# Side-chain swaps in an antibody Fv against a molybdopterin synthase sulfur carrier subunit

The target is the molybdopterin synthase sulfur carrier subunit from Clostridia: MQVKVKLLGILSFTYPAFSKFRYVEIEKGETVRDLQERLGLPVNEVHFISVNGKMVEEDYVLSDKDEVIFFPNVSGG

The starting Fv, numbered sequentially along each chain: VH: QVQLVQSGAEVKKPGASVKVSCKAFGYTFTNYFIHWVRQAPGQGLEWVGWIEANSGSTNYAQKFQGRVTMTRDTSISTAYMELSRLRSDDTAVYYCARFDLRKNAADIWGQGTMVTVSS VL: DIQMTQSPSSVSASVGDRVTIACRASESIGSYLNWYQQRPGKAPQLLIYAASTLQSGVPSRFSGSGSGTDFTLTINSLQPEDFATYYCQQILSLRSTFGGGTKLEIK

Predicted starting complex, target first:
């Protein structure tokens, strides 16, 4: 199974390969939390996550061809 | 101090294009999204789309897909919205708004730009 | 897209009244809902975000409640400056949508 992953804001700066959508292999039953961990995205650096254009919680179970966007945690003003 | 200043009113003929600018002051432009929202005379607010100022990533309302292009120039802290193939029902005030991701809301609004499309 | 329905479309009330405005989403949006005030001839202003959190500088007579599909904006002790149109906005979807607005007229 594959999902498309994109990182925004400061996250795209740290991981420039994901400044555009990139395919990532996932296993059946894999959650957004599991994917975040495999990508090395610290919990304190991600504010929220969207799947197919809607915000999801970290326990969301991924499906084949899902579009996942990680939004940065913006500290300070 | 924190504000968005938009370009002046425009009068266009059907079939033309318009490009509205939105200059940010008093905050770090690249830390926020810019949303564009329009309001036809006597009507409600209609979301047009957003641009993420850092990456330039965009998302548009379905009805504007293919006619709207949102861009930004980070060197001058300015966002742009261009709408092509104008028609009379595009006559509206076009607002830009700073979207604070922490609030998930538009907390600073520009003054609006009136775009009039008439033959 | 997620449809947002506001009711009533307009309401008349007296200074000092308590007014409630409803917003309904076509599907559950959790607490991903904002409220904006637009005074005549002015840009909108944020009142409430995350369904119930007051924006800085907004008077405490404003409050928001609800989650899922049904949301309420309440104005306690209506003031003359509250004459405006109020809009809800869902931000669960990256393709955001607004409600149709509720015009509050002061008697």

Every structure here, and every gain, loss or tie in binding, is a computed estimate rather than a measurement.

## Heavy-chain p.Arg102Pro

How does heavy-chain p.Arg102Pro compare with the starting Fv?

Prediction: It probably binds about as well. Arg102, in CDR-H3, only grazes target His47, Val74 and Gly76, so removing its long, charged side chain may cost little. Proline makes a backbone hydrogen bond to target His47, with no evident benefit. The starting Fv remains the parent sequence, the best design so far.

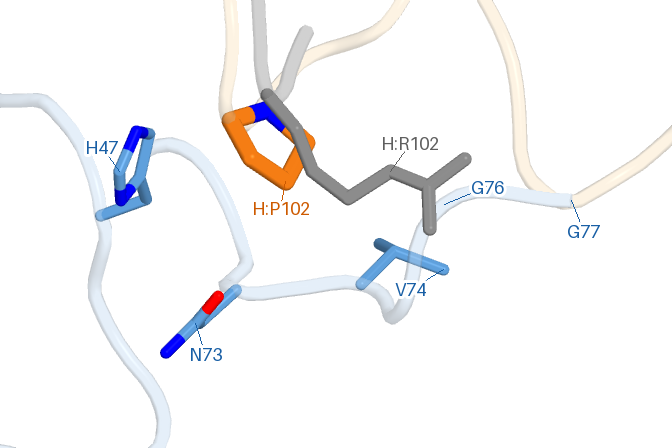
Heavy-chain p.Arg102Pro, with the old side chain gray, the new one orange, and target His47, Asn73, Val74, Gly76 and Gly77 blue. These views use one predicted model apiece and draw its polar contacts as dashes; only those that persist from model to model count as bonds in the text.

## Light-chain p.Leu92Phe

Is light-chain p.Leu92Phe bad news for binding?

Prediction: No, binding is expected to rise. Leu92, in CDR-L3, rests against target Met55 and shares a backbone hydrogen bond with it. Phenylalanine keeps both contacts and also reaches target Lys54, suggesting that its broad ring covers more of this loop.

Heavy-chain Asn104 and light-chain Tyr32 now meet target Phe48, and the backbone bond to target His47 passes from heavy-chain Leu101 to Arg102. The swap joins the parent sequence.

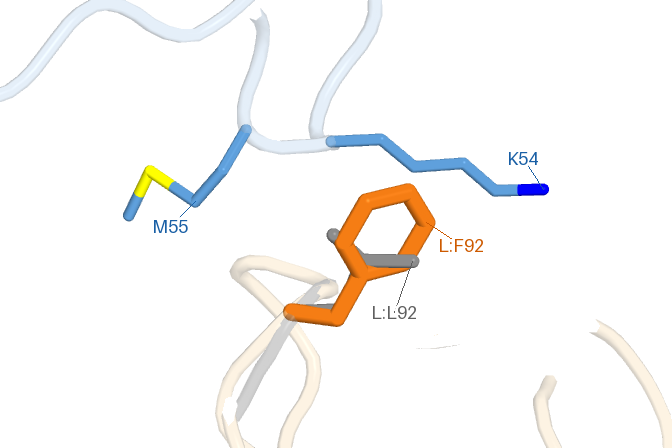
Light-chain p.Leu92Phe beside target Lys54 and Met55.

## Heavy-chain p.Glu52Asp and p.Asn54Phe

What is the likely effect of heavy-chain p.Glu52Asp with p.Asn54Phe?

Prediction: A large gain in modelled binding. In CDR-H2, Glu52 hardly reaches target Gly9, while Asn54 hydrogen-bonds to that glycine's backbone and lies against target Phe13. Afterward, the shorter Asp52 supplies the hydrogen bond, and Phe54 spreads over target Gly9, Ile10 and Phe13. Heavy-chain Trp50 also gains contact with target Leu8.

The pair plausibly buries a nonpolar patch while keeping the target backbone bonded, though neither swap can be credited alone. Both enter the parent sequence.

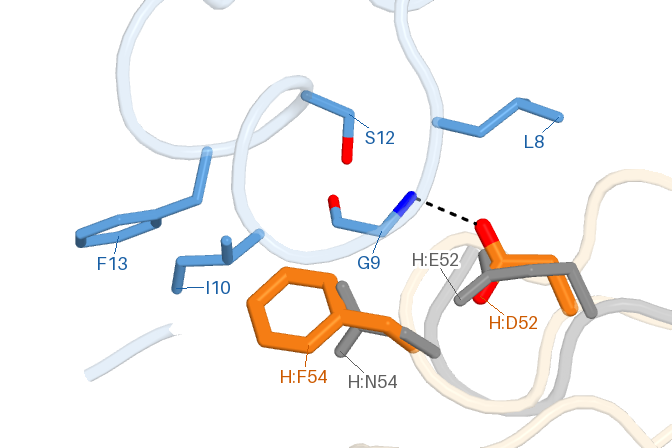
Heavy-chain p.Glu52Asp and p.Asn54Phe with target Leu8, Gly9, Ile10, Ser12 and Phe13.

## Heavy-chain p.Asn31Asp and p.Phe54Met

Would heavy-chain p.Asn31Asp with p.Phe54Met help or hurt the interaction?

Prediction: They would probably hurt. In CDR-H1, Asp31 settles against target Val74, which Asn31 only brushes. In CDR-H2, Met54 keeps the contacts with target Gly9 and Ile10 but loses Phe13. Losing that aromatic pairing may explain the decline, although the added negative charge could contribute. Neither swap is kept.

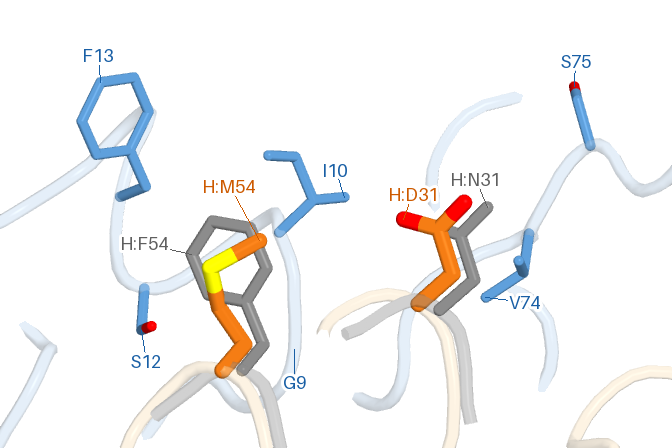
Heavy-chain p.Asn31Asp and p.Phe54Met with target Gly9, Ile10, Phe13 and Val74.

## Light-chain p.Ile91Glu and p.Ser93Met

How does a variant with light-chain p.Ile91Glu and p.Ser93Met compare with the parent sequence?

Prediction: It probably performs far worse. In CDR-L3, position 91 only skims target Met55 with either side chain. Ser93 hydrogen-bonds to the backbone of target Gly53, whereas Met93 gives up that bond and leans on target Lys54. Heavy-chain Asn104 also loses contact with target Phe48.

Replacing a small hydroxyl side chain or putting charge in a nonpolar position could each be costly. The parent sequence stands.

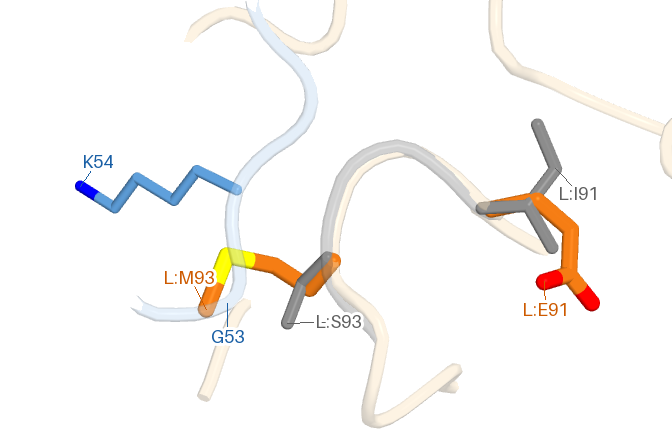
Light-chain p.Ile91Glu and p.Ser93Met near target Gly53 and Lys54.

## Heavy-chain p.Asn104Leu

Is heavy-chain p.Asn104Leu bad news for binding?

Prediction: No, computed binding improves. Asn104, in CDR-H3, contacts target Phe48, while leucine spans both Phe48 and Met55. Elsewhere, heavy-chain Asn31 and Arg102 settle against target Val74 and His47, respectively, and heavy-chain Tyr32 hydrogen-bonds to the backbone of target Gly76. Heavy-chain Trp50 leaves target Leu8, and light-chain Ser93 loses its bond to target Gly53.

Leucine suits its nonpolar neighbors, but the gain may owe as much to these wider shifts or to removing asparagine. The swap is carried forward.

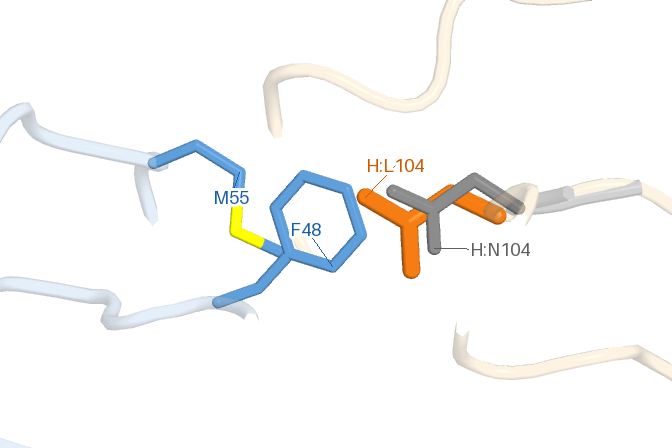
Heavy-chain p.Asn104Leu beside target Phe48 and Met55.

## Heavy-chain p.Asn31Phe and light-chain p.Ile91Val

What is the likely effect of heavy-chain p.Asn31Phe with light-chain p.Ile91Val?

Prediction: No real change is expected. Heavy-chain Phe31 sits against target Val74 just as asparagine does, and light-chain Val91, like isoleucine, scarcely meets target Met55. The larger ring finds no new partner, and the smaller aliphatic side chain seems to give up little. Neither swap is kept.

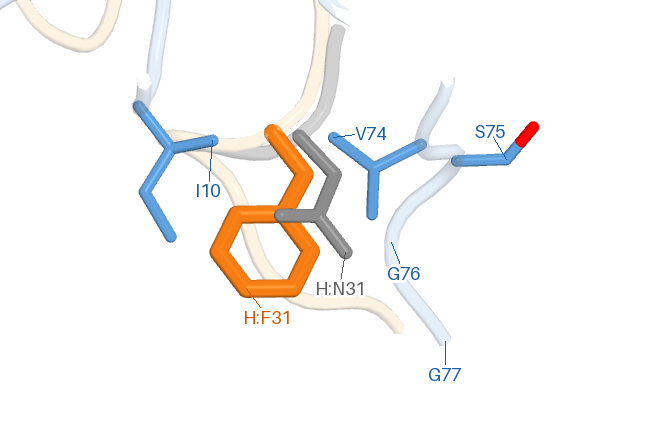
Heavy-chain p.Asn31Phe with target Ile10, Val74, Ser75, Gly76 and Gly77.

## Heavy-chain p.Phe54Trp and light-chain p.Tyr32Pro

Would heavy-chain p.Phe54Trp with light-chain p.Tyr32Pro help or hurt the interaction?

Prediction: They would probably hurt a great deal. Heavy-chain Trp54 covers the same target Gly9, Ile10 and Phe13 as phenylalanine. In CDR-L1, Tyr32 touches target Phe48 and Met55, but proline retains only Met55. Heavy-chain Trp50 and Leu101 gain contacts, while heavy-chain Asn31 and Arg102 lose some.

Proline removes an aromatic ring and may distort its loop, but tryptophan's extra bulk could also be responsible. The parent sequence is unchanged.

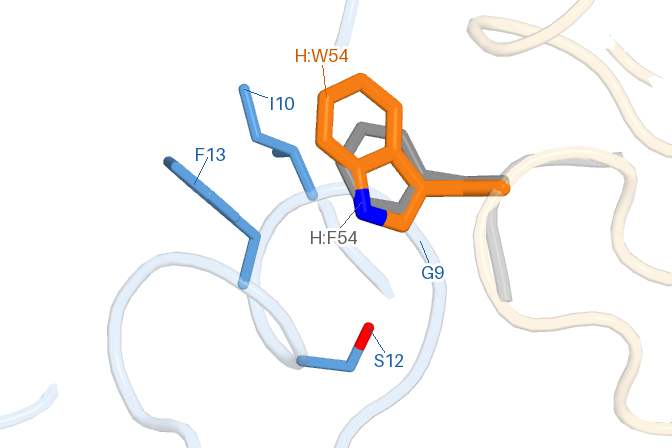
Heavy-chain p.Phe54Trp with target Gly9, Ile10, Ser12 and Phe13.

## Light-chain p.Ser93Asn

How does light-chain p.Ser93Asn compare with the parent sequence?

Prediction: It probably falls far short. In this background, serine and asparagine both merely brush target Gly53 and Lys54, so the contacts do not explain the loss. Both variants that enlarge light-chain Ser93 fare badly, which suggests that CDR-L3 may need a small residue here. Serine stays.

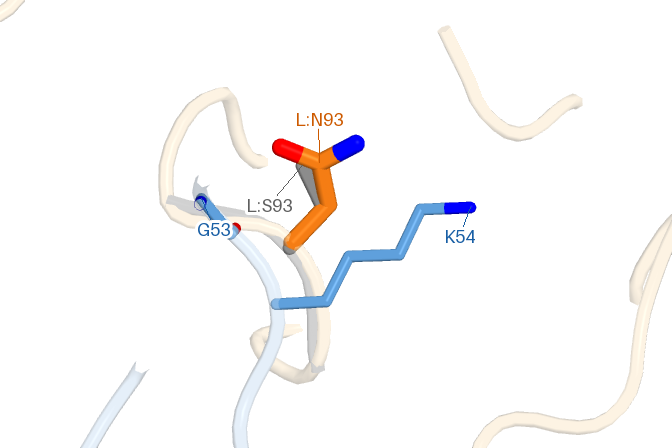
Light-chain p.Ser93Asn near target Gly53 and Lys54.

## Heavy-chain p.Leu104Gly

Is heavy-chain p.Leu104Gly bad news for binding?

Prediction: No, modelled binding is about the same. Leucine's packing against target Phe48 and Met55 dwindles to a faint touch on Phe48. Heavy-chain Arg102 stops packing against target His47, while heavy-chain Trp50 regains target Leu8, perhaps in compensation.

Since glycine has no side chain to bury, leucine's earlier gain is hard to attribute to its own packing alone. Leucine remains in the parent sequence.

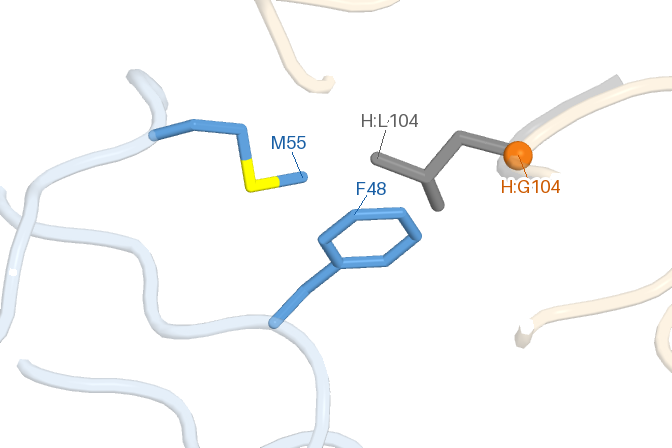
Heavy-chain p.Leu104Gly beside target Phe48 and Met55.

## Heavy-chain p.Asp100Asn and light-chain p.Phe92Ser

What is the likely effect of heavy-chain p.Asp100Asn with light-chain p.Phe92Ser?

Prediction: A loss in computed binding. In CDR-H3, Asp100 grazes target Gly76, and asparagine makes no lasting target contact. Light-chain Ser92 preserves the backbone bond to target Met55 but loses the ring's packing against Lys54 and Met55. This agrees with the earlier benefit of phenylalanine there, although removing the heavy-chain charge may matter too. Both swaps are dropped.

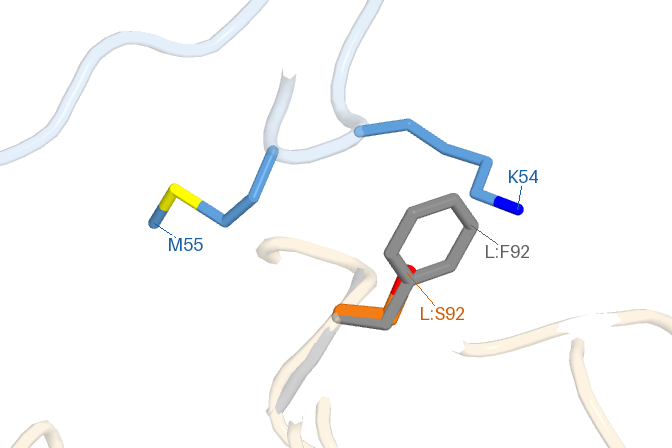
Light-chain p.Phe92Ser beside target Lys54 and Met55.

## Heavy-chain p.Ser55His

Would heavy-chain p.Ser55His help or hurt the interaction?

Prediction: Probably neither. Ser55, in CDR-H2, lightly touches target Leu8 and Ser12. Histidine lies against target Ser12 and Ser19 and hydrogen-bonds to the latter's backbone. These contacts may only repay the cost of stripping water from polar groups. The parent sequence keeps serine.

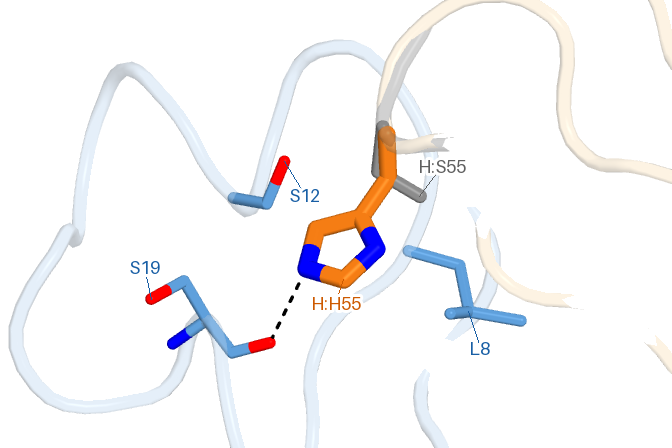
Heavy-chain p.Ser55His with target Leu8, Ser12 and Ser19.

## Heavy-chain p.Ser55Arg

How does heavy-chain p.Ser55Arg compare with the parent sequence?

Prediction: It probably does much worse. Serine sits at the fringe of target Leu8 and Ser12, but the arginine variant cannot be placed reliably, so its contacts offer no explanation. Because histidine is tolerated, arginine's length or charge is a more plausible cause than enlargement as such, though this is uncertain. The swap is not kept.

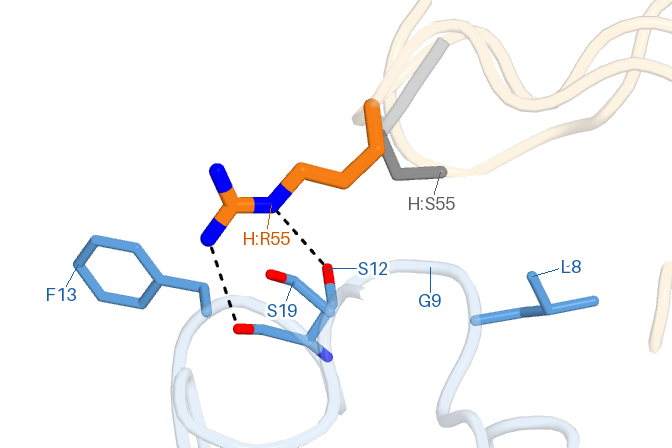
Heavy-chain p.Ser55Arg with target Leu8, Gly9, Ser12, Phe13 and Ser19.

## Heavy-chain p.Tyr32Asn and p.Phe33Tyr

Is heavy-chain p.Tyr32Asn with p.Phe33Tyr bad news for binding?

Prediction: Yes, binding is expected to fall sharply. In CDR-H1, Tyr32 rests on target Gly76 and hydrogen-bonds to its backbone, whereas asparagine holds no stable contact. Phe33 spans target Leu8 and Phe71, but tyrosine keeps only Phe71. Heavy-chain Arg102 also loses a hydrogen bond to target Asn73, and heavy-chain Leu104 parts from target Met55.

Asparagine may be too short, and the added hydroxyl may suit a nonpolar site poorly, but their effects cannot be separated. Neither swap is kept.

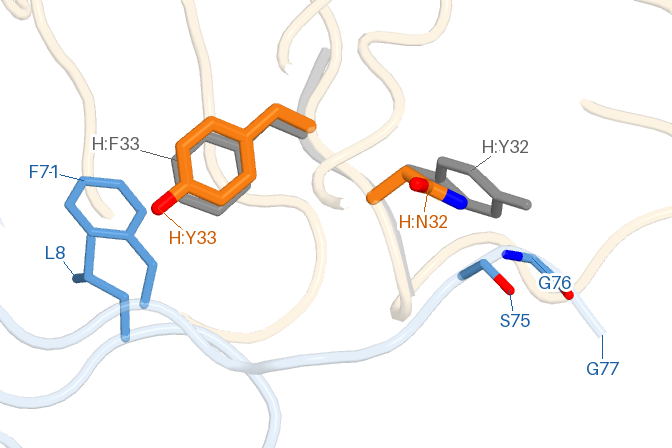
Heavy-chain p.Tyr32Asn and p.Phe33Tyr with target Leu8, Phe71, Ser75, Gly76 and Gly77.

## Heavy-chain p.Phe54Asp

What is the likely effect of heavy-chain p.Phe54Asp?

Prediction: A large loss in modelled binding. Aspartate still touches target Gly9 and Phe13, but trades packing against Ile10 for a hydrogen bond to its backbone. Heavy-chain Asn31 also loses target Val74. The new bond apparently cannot offset replacing a ring with a charge beside nonpolar side chains. The parent sequence keeps phenylalanine.

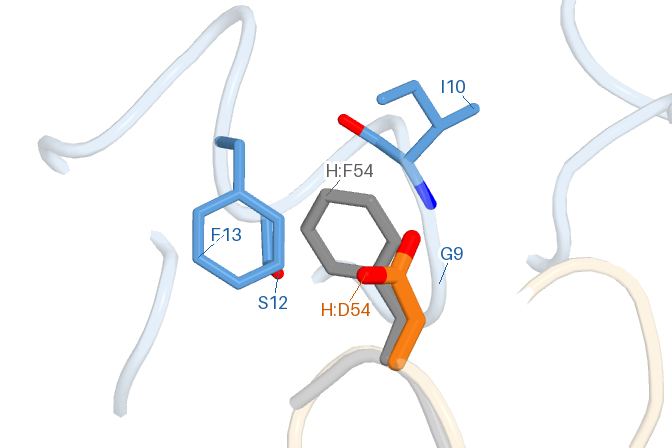
Heavy-chain p.Phe54Asp with target Gly9, Ile10, Ser12 and Phe13.

## The resulting design and what the predictions favor

The best design carries heavy-chain p.Glu52Asp, p.Asn54Phe and p.Asn104Leu with light-chain p.Leu92Phe, and is predicted to bind far better than the starting Fv, with a confidently modelled interface.

Its sequence: VH: QVQLVQSGAEVKKPGASVKVSCKAFGYTFTNYFIHWVRQAPGQGLEWVGWIDAFSGSTNYAQKFQGRVTMTRDTSISTAYMELSRLRSDDTAVYYCARFDLRKLAADIWGQGTMVTVSS VL: DIQMTQSPSSVSASVGDRVTIACRASESIGSYLNWYQQRPGKAPQLLIYAASTLQSGVPSRFSGSGSGTDFTLTINSLQPEDFATYYCQQIFSLRSTFGGGTKLEIK

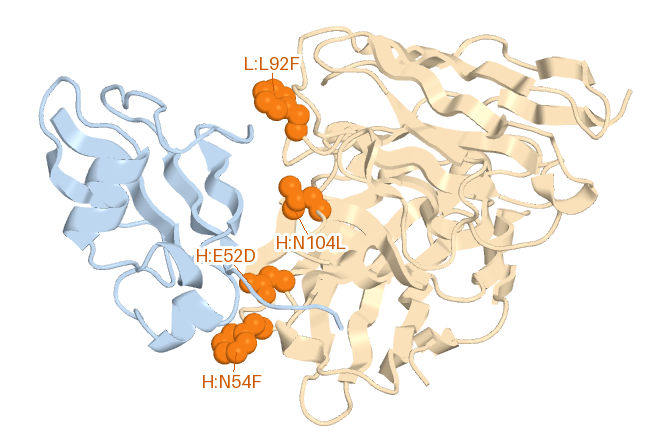
The whole final complex, with the target pale blue, the binder pale orange and the side chains that differ from the start as orange spheres.

The predictions favor aromatic rings over the target's nonpolar patches, most clearly heavy-chain Phe54 on target Gly9, Ile10 and Phe13, and light-chain Phe92 on target Lys54 and Met55. Paired swaps give less direct support for keeping heavy-chain Tyr32 at target Gly76, heavy-chain Phe33 at target Leu8 and Phe71, and light-chain Tyr32 at target Phe48 and Met55.

Polar contacts complete the modelled interface. Heavy-chain Asp52, Ser57 and Arg102 hydrogen-bond to target Gly9, Lys6 and Asn73, respectively, and light-chain Glu27 forms a salt bridge with target Lys54. Light-chain Phe92 and Leu94 pair their backbones with target Met55 and Gly53.

There is latitude at heavy-chain position 104, where leucine and glycine fare alike, and at heavy-chain position 55, which accepts serine or histidine. The predictions argue against aspartate at heavy-chain position 54, arginine at heavy-chain position 55 and enlarging light-chain Ser93. They favor preserving aromatic packing over trading it for another hydrogen bond.